# Interface mutations in a minibinder against inorganic pyrophosphatase

The target was an inorganic pyrophosphatase from Bacteria candidate phyla, with the sequence: MTHLLHDISLGETGETVNTFVEIPKGSMHKIEYRHETNLFALDRVEPDIFAKPVNYGFISQTWDEDNDPLDSLIITSEPLPTGVLVVARVIGVLNFVDGGENDHKIICIPDDDRNDGDTVNEITDLPEVLKEKLKHHFMHYKDLKKPGSTEVQGWGSKEDAWKIIEESNNRYLEKFKAN

The starting design was a helical minibinder of 94 residues: NEARLRALEAAVVSLRQQVRALRQELKVVNQAKDAADGREAARLEQRRQAVKQQARVLNRRAVALSLDADDVELIIRGEGEEGESTRNKRVKRN

The predicted pose of the binder on its target:
Amino acid sequence: MTHLLHDISLGETGETVNTFVEIPKGSMHKIEYRHETNLFALDRVEPDIFAKPVNYGFISQTWDEDNDPLDSLIITSEPLPTGVLVVARVIGVLNFVDGGENDHKIICIPDDDRNDGDTVNEITDLPEVLKEKLKHHFMHYKDLKKPGSTEVQGWGSKEDAWKIIEESNNRYLEKFKAN
Amino acid sequence: NEARLRALEAAVVSLRQQVRALRQELKVVNQAKDAADGREAARLEQRRQAVKQQARVLNRRAVALSLDADDVELIIRGEGEEGESTRNKRVKRN
């Protein structure tokens, strides 16, 4: 059985990552990959006003400071199903803090997207309304239970994203390969 | 070090502009494939893959040079902060 965190490479450093969809675009189902069992599990159902605005996933062979794989936002016109592997180009990062901990989101475009994505190279290539929608979602999605617990710090470049990815991959190697 | 930083930054800007141009060409090639058949479609697919590969090569170089520029910037900040023993702070970009 292929382990999605351990057996799938990070990707082509500097260009692509291998990322798996957890929560399809438009879904209110907080589905999480659980690396201990190699399963996708429903953690909870969110209020419908907080449905994910884009696909949400994790990047293989990464480990973030909050003891989970590094998160991805995978921008497509239509939702992708849970468990789909996407070879994705990295275009930037949404710098985000949750409960005082870094929880940055790597912004990803499928490597082959002939409808929309092929002309997107950097955050500045995204429609402004999409960028505002993403900031609004992450700023507010905990407001009904934990108001003020999240902070959107802004957008980072693809180079900023690659620093975060490399740090996260190093942390993964240290945790899982160094025993 | 300041002259090297400016050269790296200029190279990154130039590479990013080339990548953007290649991705616009990719849109044109994608459109041309819509009307193509057989051999022409195969030739256009080869062109499409070549454009994507060239964009990938230039993009990876731009990322690498941008990270090098960050390292040079940290060295410049370290020289300007004489006496500071800790250089763990993240480099700000902006």

The site was largely polar and acidic. Binder helices 1 and 2 met a target loop carrying D111, D112, R114, D118 and T119. Helix 2 continued past the target's E12–E15 loop to a helix bearing K158, E159, W162 and K163.

All structures and mutational effects described here were computed, and none was measured experimentally. Each round was compared with the template, the best design up to that point.

## Round 1: L26F and S66D

Predicted binding was reduced by L26F with S66D. Binder L26 had rested against target D118, and S66 against target E159, but the mutant could not be placed reliably. An aspartate beside E159 may have been repelled, or the phenylalanine may have been too bulky. Neither mutation was kept.

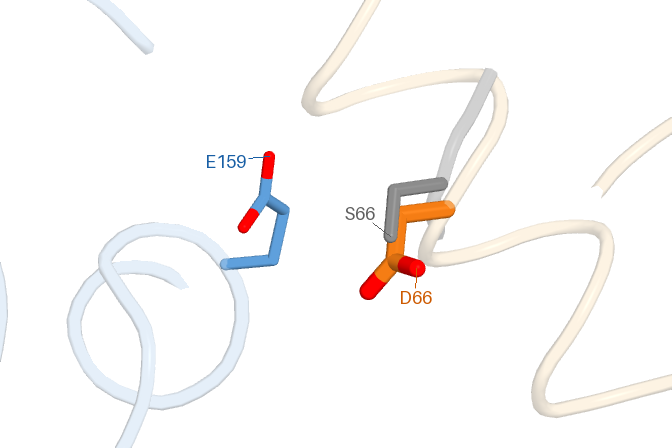
S66D beside target E159, with the old side chain in gray, the new one in orange and the target in blue. Throughout, dashed lines are the polar contacts of just the one model drawn; only those that persist from model to model count as bonds in the text.

## Round 2: R48Y

R48Y produced a large increase in predicted affinity. In helix 2, the arginine had formed salt bridges with target D112 and D118 while pressing against the like charge of target R114. The tyrosine packed against R114 and D118 and hydrogen-bonded to the latter, and binder R23 gained its own salt bridge to D118. A neutral ring with a hydroxyl probably suited this patch of mixed charge by preserving contact without repulsion. This variant became the template.

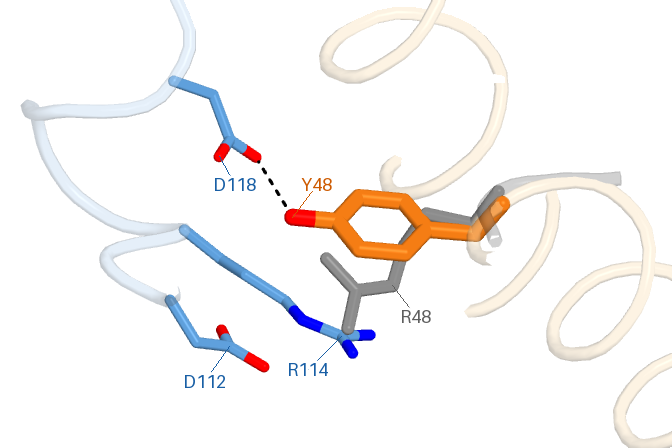
R48Y with target D112, R114 and D118.

## Round 3: L67F and R87F

Combining L67F with R87F left predicted binding essentially unchanged. Binder L67 had touched target K163, and F67 also reached W162. In helix 3, where R87 had lacked a steady partner, F87 met target T13 and E166. Binder K52 meanwhile lost its salt bridge to target D112. The pair was not retained.

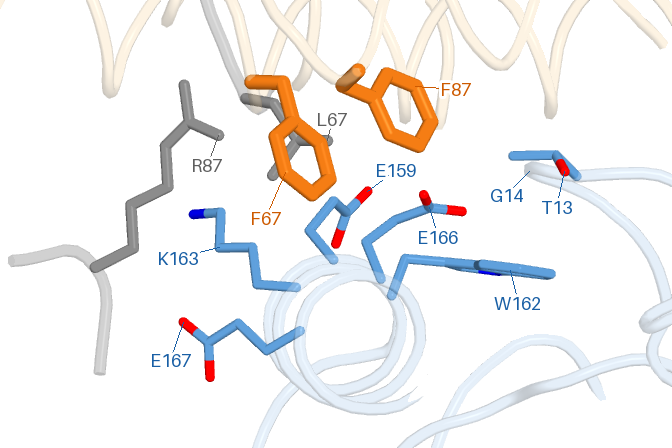
L67F and R87F near target T13, W162, K163 and E166.

## Round 4: L67F

Alone, L67F made no appreciable difference to predicted affinity. The ring extended the leucine's contact with target K163 to W162 and E166, but the salt bridge from binder K52 to target D112 was again lost, possibly offsetting the added packing. The template kept L67.

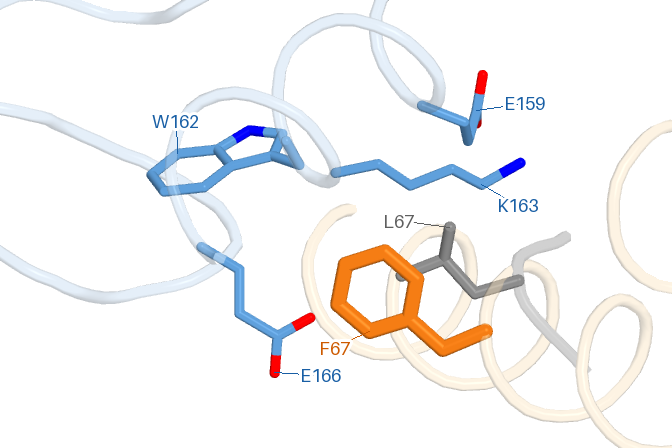
L67F with target E159, W162, K163 and E166.

## Round 5: R87F and R90F

Predicted binding was improved by R87F together with R90F. Neither arginine had engaged the target steadily. F87 now lay against target T13, while F90 settled among target L10, T13, W162, I165, E166 and N169. Binder V91 and R93 also gained contacts, with target T13 and L173 respectively. The rings apparently anchored helix 3 on a partly hydrophobic surface, although this round could not apportion the effect between them. Both were carried forward.

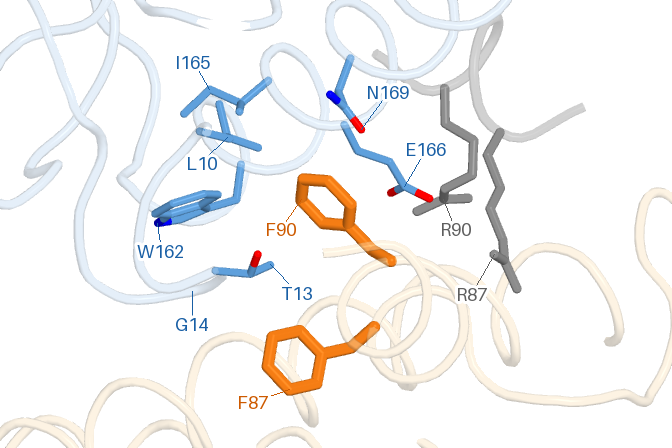
R87F and R90F near target L10, T13, W162 and I165, with the old binder superposed on the new pose.

## Round 6: L67F

In the template containing F87 and F90, L67F increased predicted affinity. As before, the ring spanned target W162, K163 and E166, whereas leucine reached only K163. Binder S66 gained hydrogen bonds to K163, and binder R93 packed against E166. Because F67 and F90 shared target W162 and E166, the two rings may have formed a continuous patch, which would explain why this mutation had been neutral earlier. F67 joined the template.

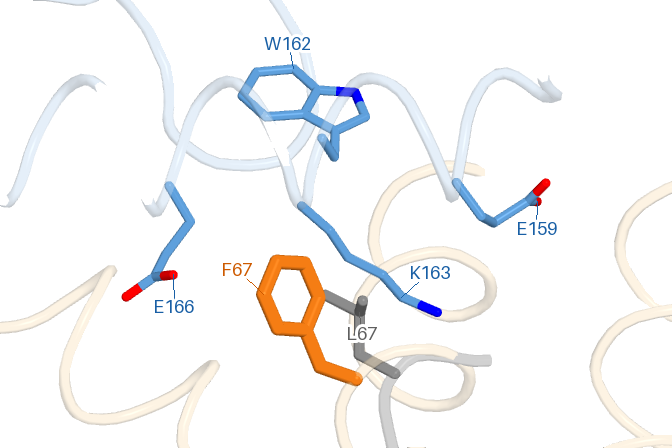
L67F beside target E159, W162, K163 and E166.

## Round 7: S66A

Predicted binding was about the same with S66A. Alanine preserved the packing against target E159 and the backbone hydrogen bond to target K163, giving up the bond made by the hydroxyl. That bond therefore seemed to contribute little. The template retained serine.

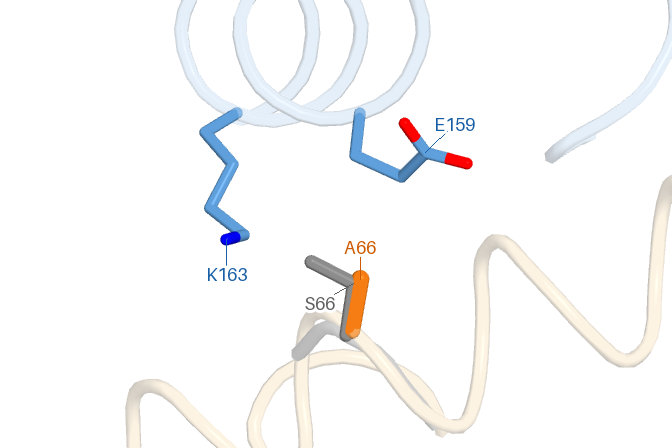
S66A with target E159 and K163.

## Round 8: F87R

The reversion F87R decreased predicted affinity. Phenylalanine had covered target T13 and G14, whereas arginine only grazed target E166. Binder F90 also lost contact with target L10, and S66 its hydrogen bonds to target K163. F87 thus mattered in this background, perhaps by helping to seat helix 3, and it stayed.

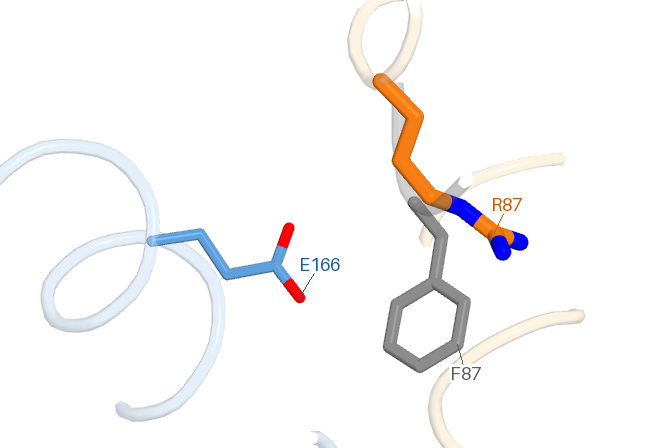
F87R near target E166, with the old binder superposed on the new pose.

## Round 9: K33R

K33R had little effect on predicted binding. At this helix 1 position, both side chains placed a positive charge near target R114, so the electrostatics presumably changed little. The mutation was set aside.

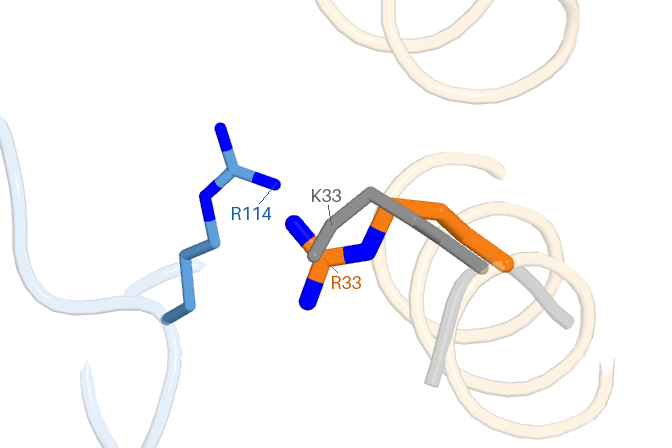
K33R beside target R114.

## Round 10: N59Q

With N59Q, predicted affinity held level. The longer amide in helix 2 kept the hydrogen bond to target K158 and added packing against it, but binder K52 and R60 lost hydrogen bonds to the target backbone at D111 and T13. These changes may have cancelled, and N59 remained.

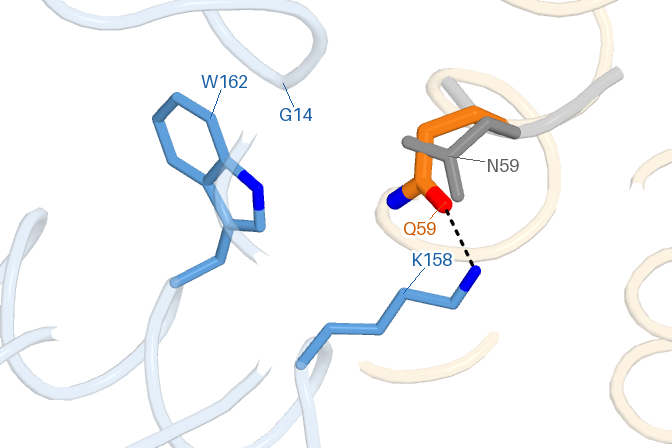
N59Q with target G14, K158 and W162.

## Round 11: R93N

Predicted binding was practically unchanged by R93N. In helix 3, the arginine had formed a salt bridge with target E166, hydrogen-bonded to N169 and touched N170 and L173. Asparagine kept only the L173 contact, while binder N94 reached target L10. The contacts did not readily explain why so much could be lost without cost. R93 was kept.

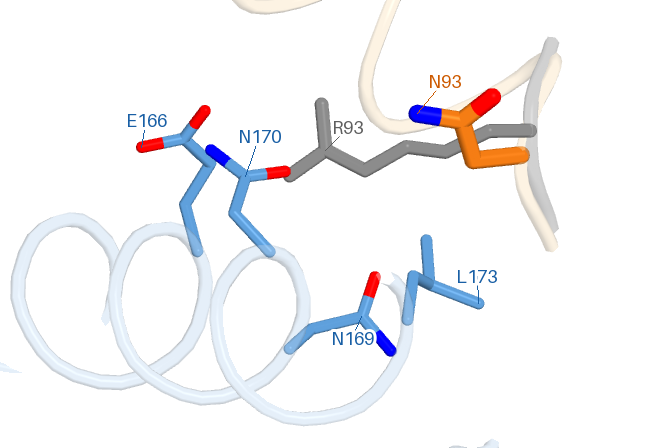
R93N with target E166, N169, N170 and L173.

## Round 12: K33I and V63F

Together, K33I and V63F sharply decreased predicted affinity. I33 removed a like charge near target R114 but scarcely reached that residue. In helix 2, V63 had packed against target W162, and the larger F63 also met G14 and E159. Hydrogen bonds from binder N30 to target R114 and from binder S66 to target K163 disappeared. Crowding at position 63 was a plausible cause, but neither mutation was tested alone. Both were discarded.

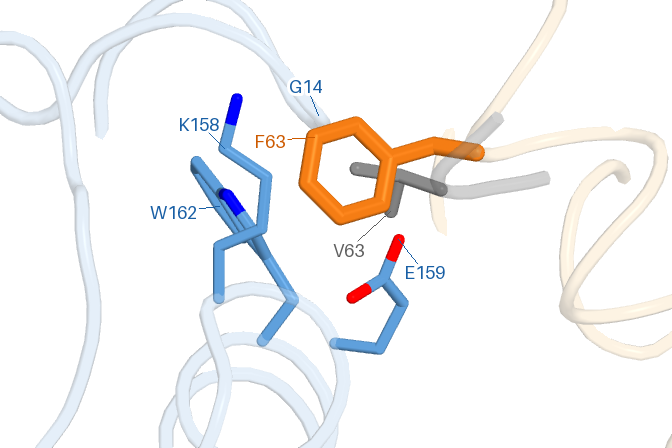
V63F among target G14, K158, E159 and W162.

## Round 13: E9Q and S66A

E9Q with S66A did not noticeably alter predicted binding. Binder position 9 had no stable target contact as either residue. A66 still touched target E159, though both of the serine's hydrogen bonds to K163 were absent, again suggesting that they were dispensable. The template stood.

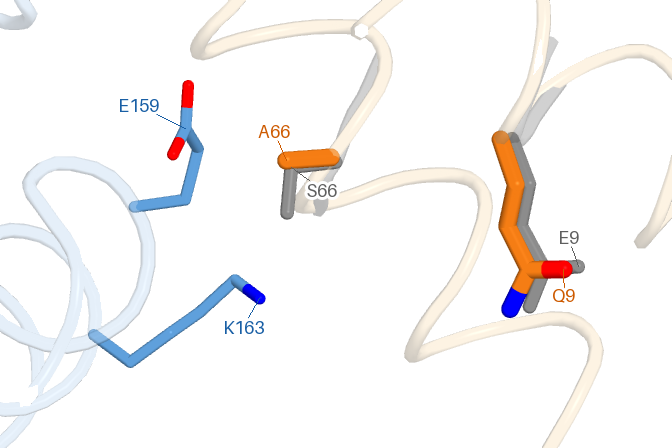
E9Q and S66A, shown with target E159 and K163.

## Round 14: Q49S and S66A

Predicted affinity remained similar after Q49S and S66A. Binder Q49 had only brushed target R114, and S49 made no lasting contact, so there was probably little to lose. A66 again packed against target E159 without bonding to K163. Neither mutation was adopted.

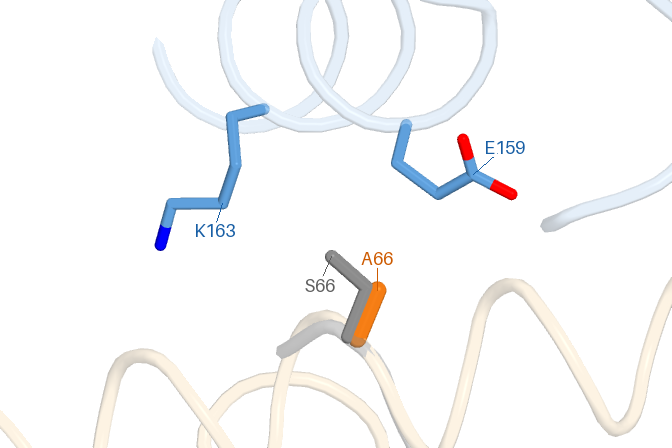
S66A beside target E159 and K163.

## Round 15: N30Y

N30Y left predicted binding much as it was. In helix 1, tyrosine maintained the asparagine's packing against target R114 but not its hydrogen bond, and binder K52 regained a salt bridge to target D112. The position evidently had room for a ring without benefiting from one, and N30 stayed.

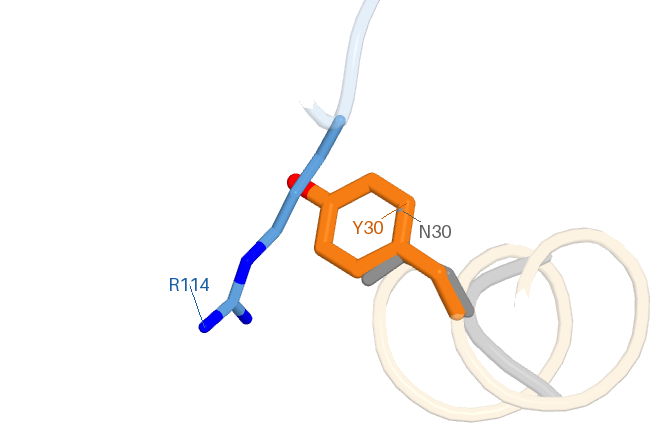
N30Y beside target R114.

## Round 16: R23K

No clear change in predicted affinity followed R23K. Like arginine, lysine hydrogen-bonded to the backbone of target D118, touched N121 and lay near the positive R89. It lost the salt bridge to D118 but gained packing against target T119. Either long, basic side chain appeared adequate in this part of helix 1, and the template kept R23.

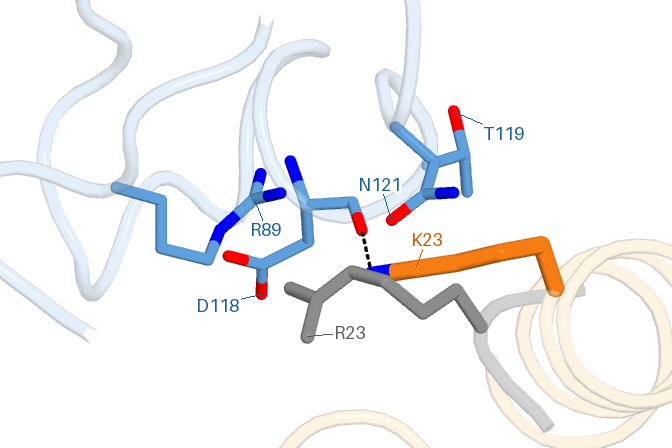
R23K with target R89, D118, T119 and N121.

## Round 17: K33L and K52Y

Predicted binding was reduced when K33L was paired with K52Y. L33 removed the charge near target R114 and made only marginal contact. In helix 2, Y52 hydrogen-bonded to target D111 but lacked the lysine's salt bridge and packing there. Binder R23 also lost its salt bridge to target D118, and N30 its hydrogen bond to target R114. Removing a positive charge beside this acidic loop may have been costly, although a penalty for hydrophobic residues at position 33 would fit both this round and round 12. The pair was rejected.

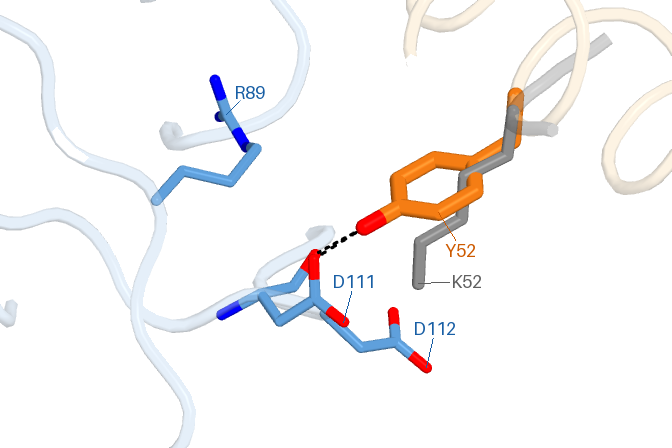
K52Y with target R89, D111 and D112.

## The final design and the target's preferences

The best design was the template from round 6, which carried R48Y, L67F, R87F and R90F. Its predicted binding was greatly improved over the start, and its interface was modelled with confidence.

Its sequence was: NEARLRALEAAVVSLRQQVRALRQELKVVNQAKDAADGREAARLEQRYQAVKQQARVLNRRAVALSFDADDVELIIRGEGEEGESTFNKFVKRN

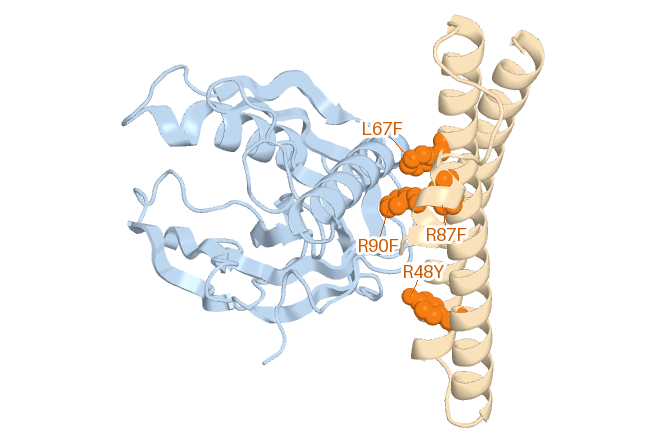
The final complex, with the target in pale blue, the binder in pale orange and the side chains that differ from the start as orange spheres.

The predictions favored aromatic side chains in two regions. At binder position 48, tyrosine suited target R114 and D118 far better than arginine. At positions 67, 87 and 90, phenylalanines covered the surface around target T13, W162 and E166. These seemed to act as a group, since F67 and F87 helped only in designs containing F90. Around these anchors, binder R16, R20, R23 and K52 paired with target carboxylates, and D70 with target K163, although of these only R23 was varied alone.

Predicted binding tolerated alanine at binder position 66 and the substitutions tried at 23, 30, 49, 59 and 93, so individual hydrogen bonds were a poor guide to importance. It was reduced by pairs of mutations that put an acid at 66 with a ring at 26, or a hydrophobic residue at 33 with a ring at 52 or 63. Although the individual causes remained unresolved, the predictions favored keeping leucine at 26, basic residues at 33 and 52, a compact valine at 63 and a small, uncharged side chain at 66.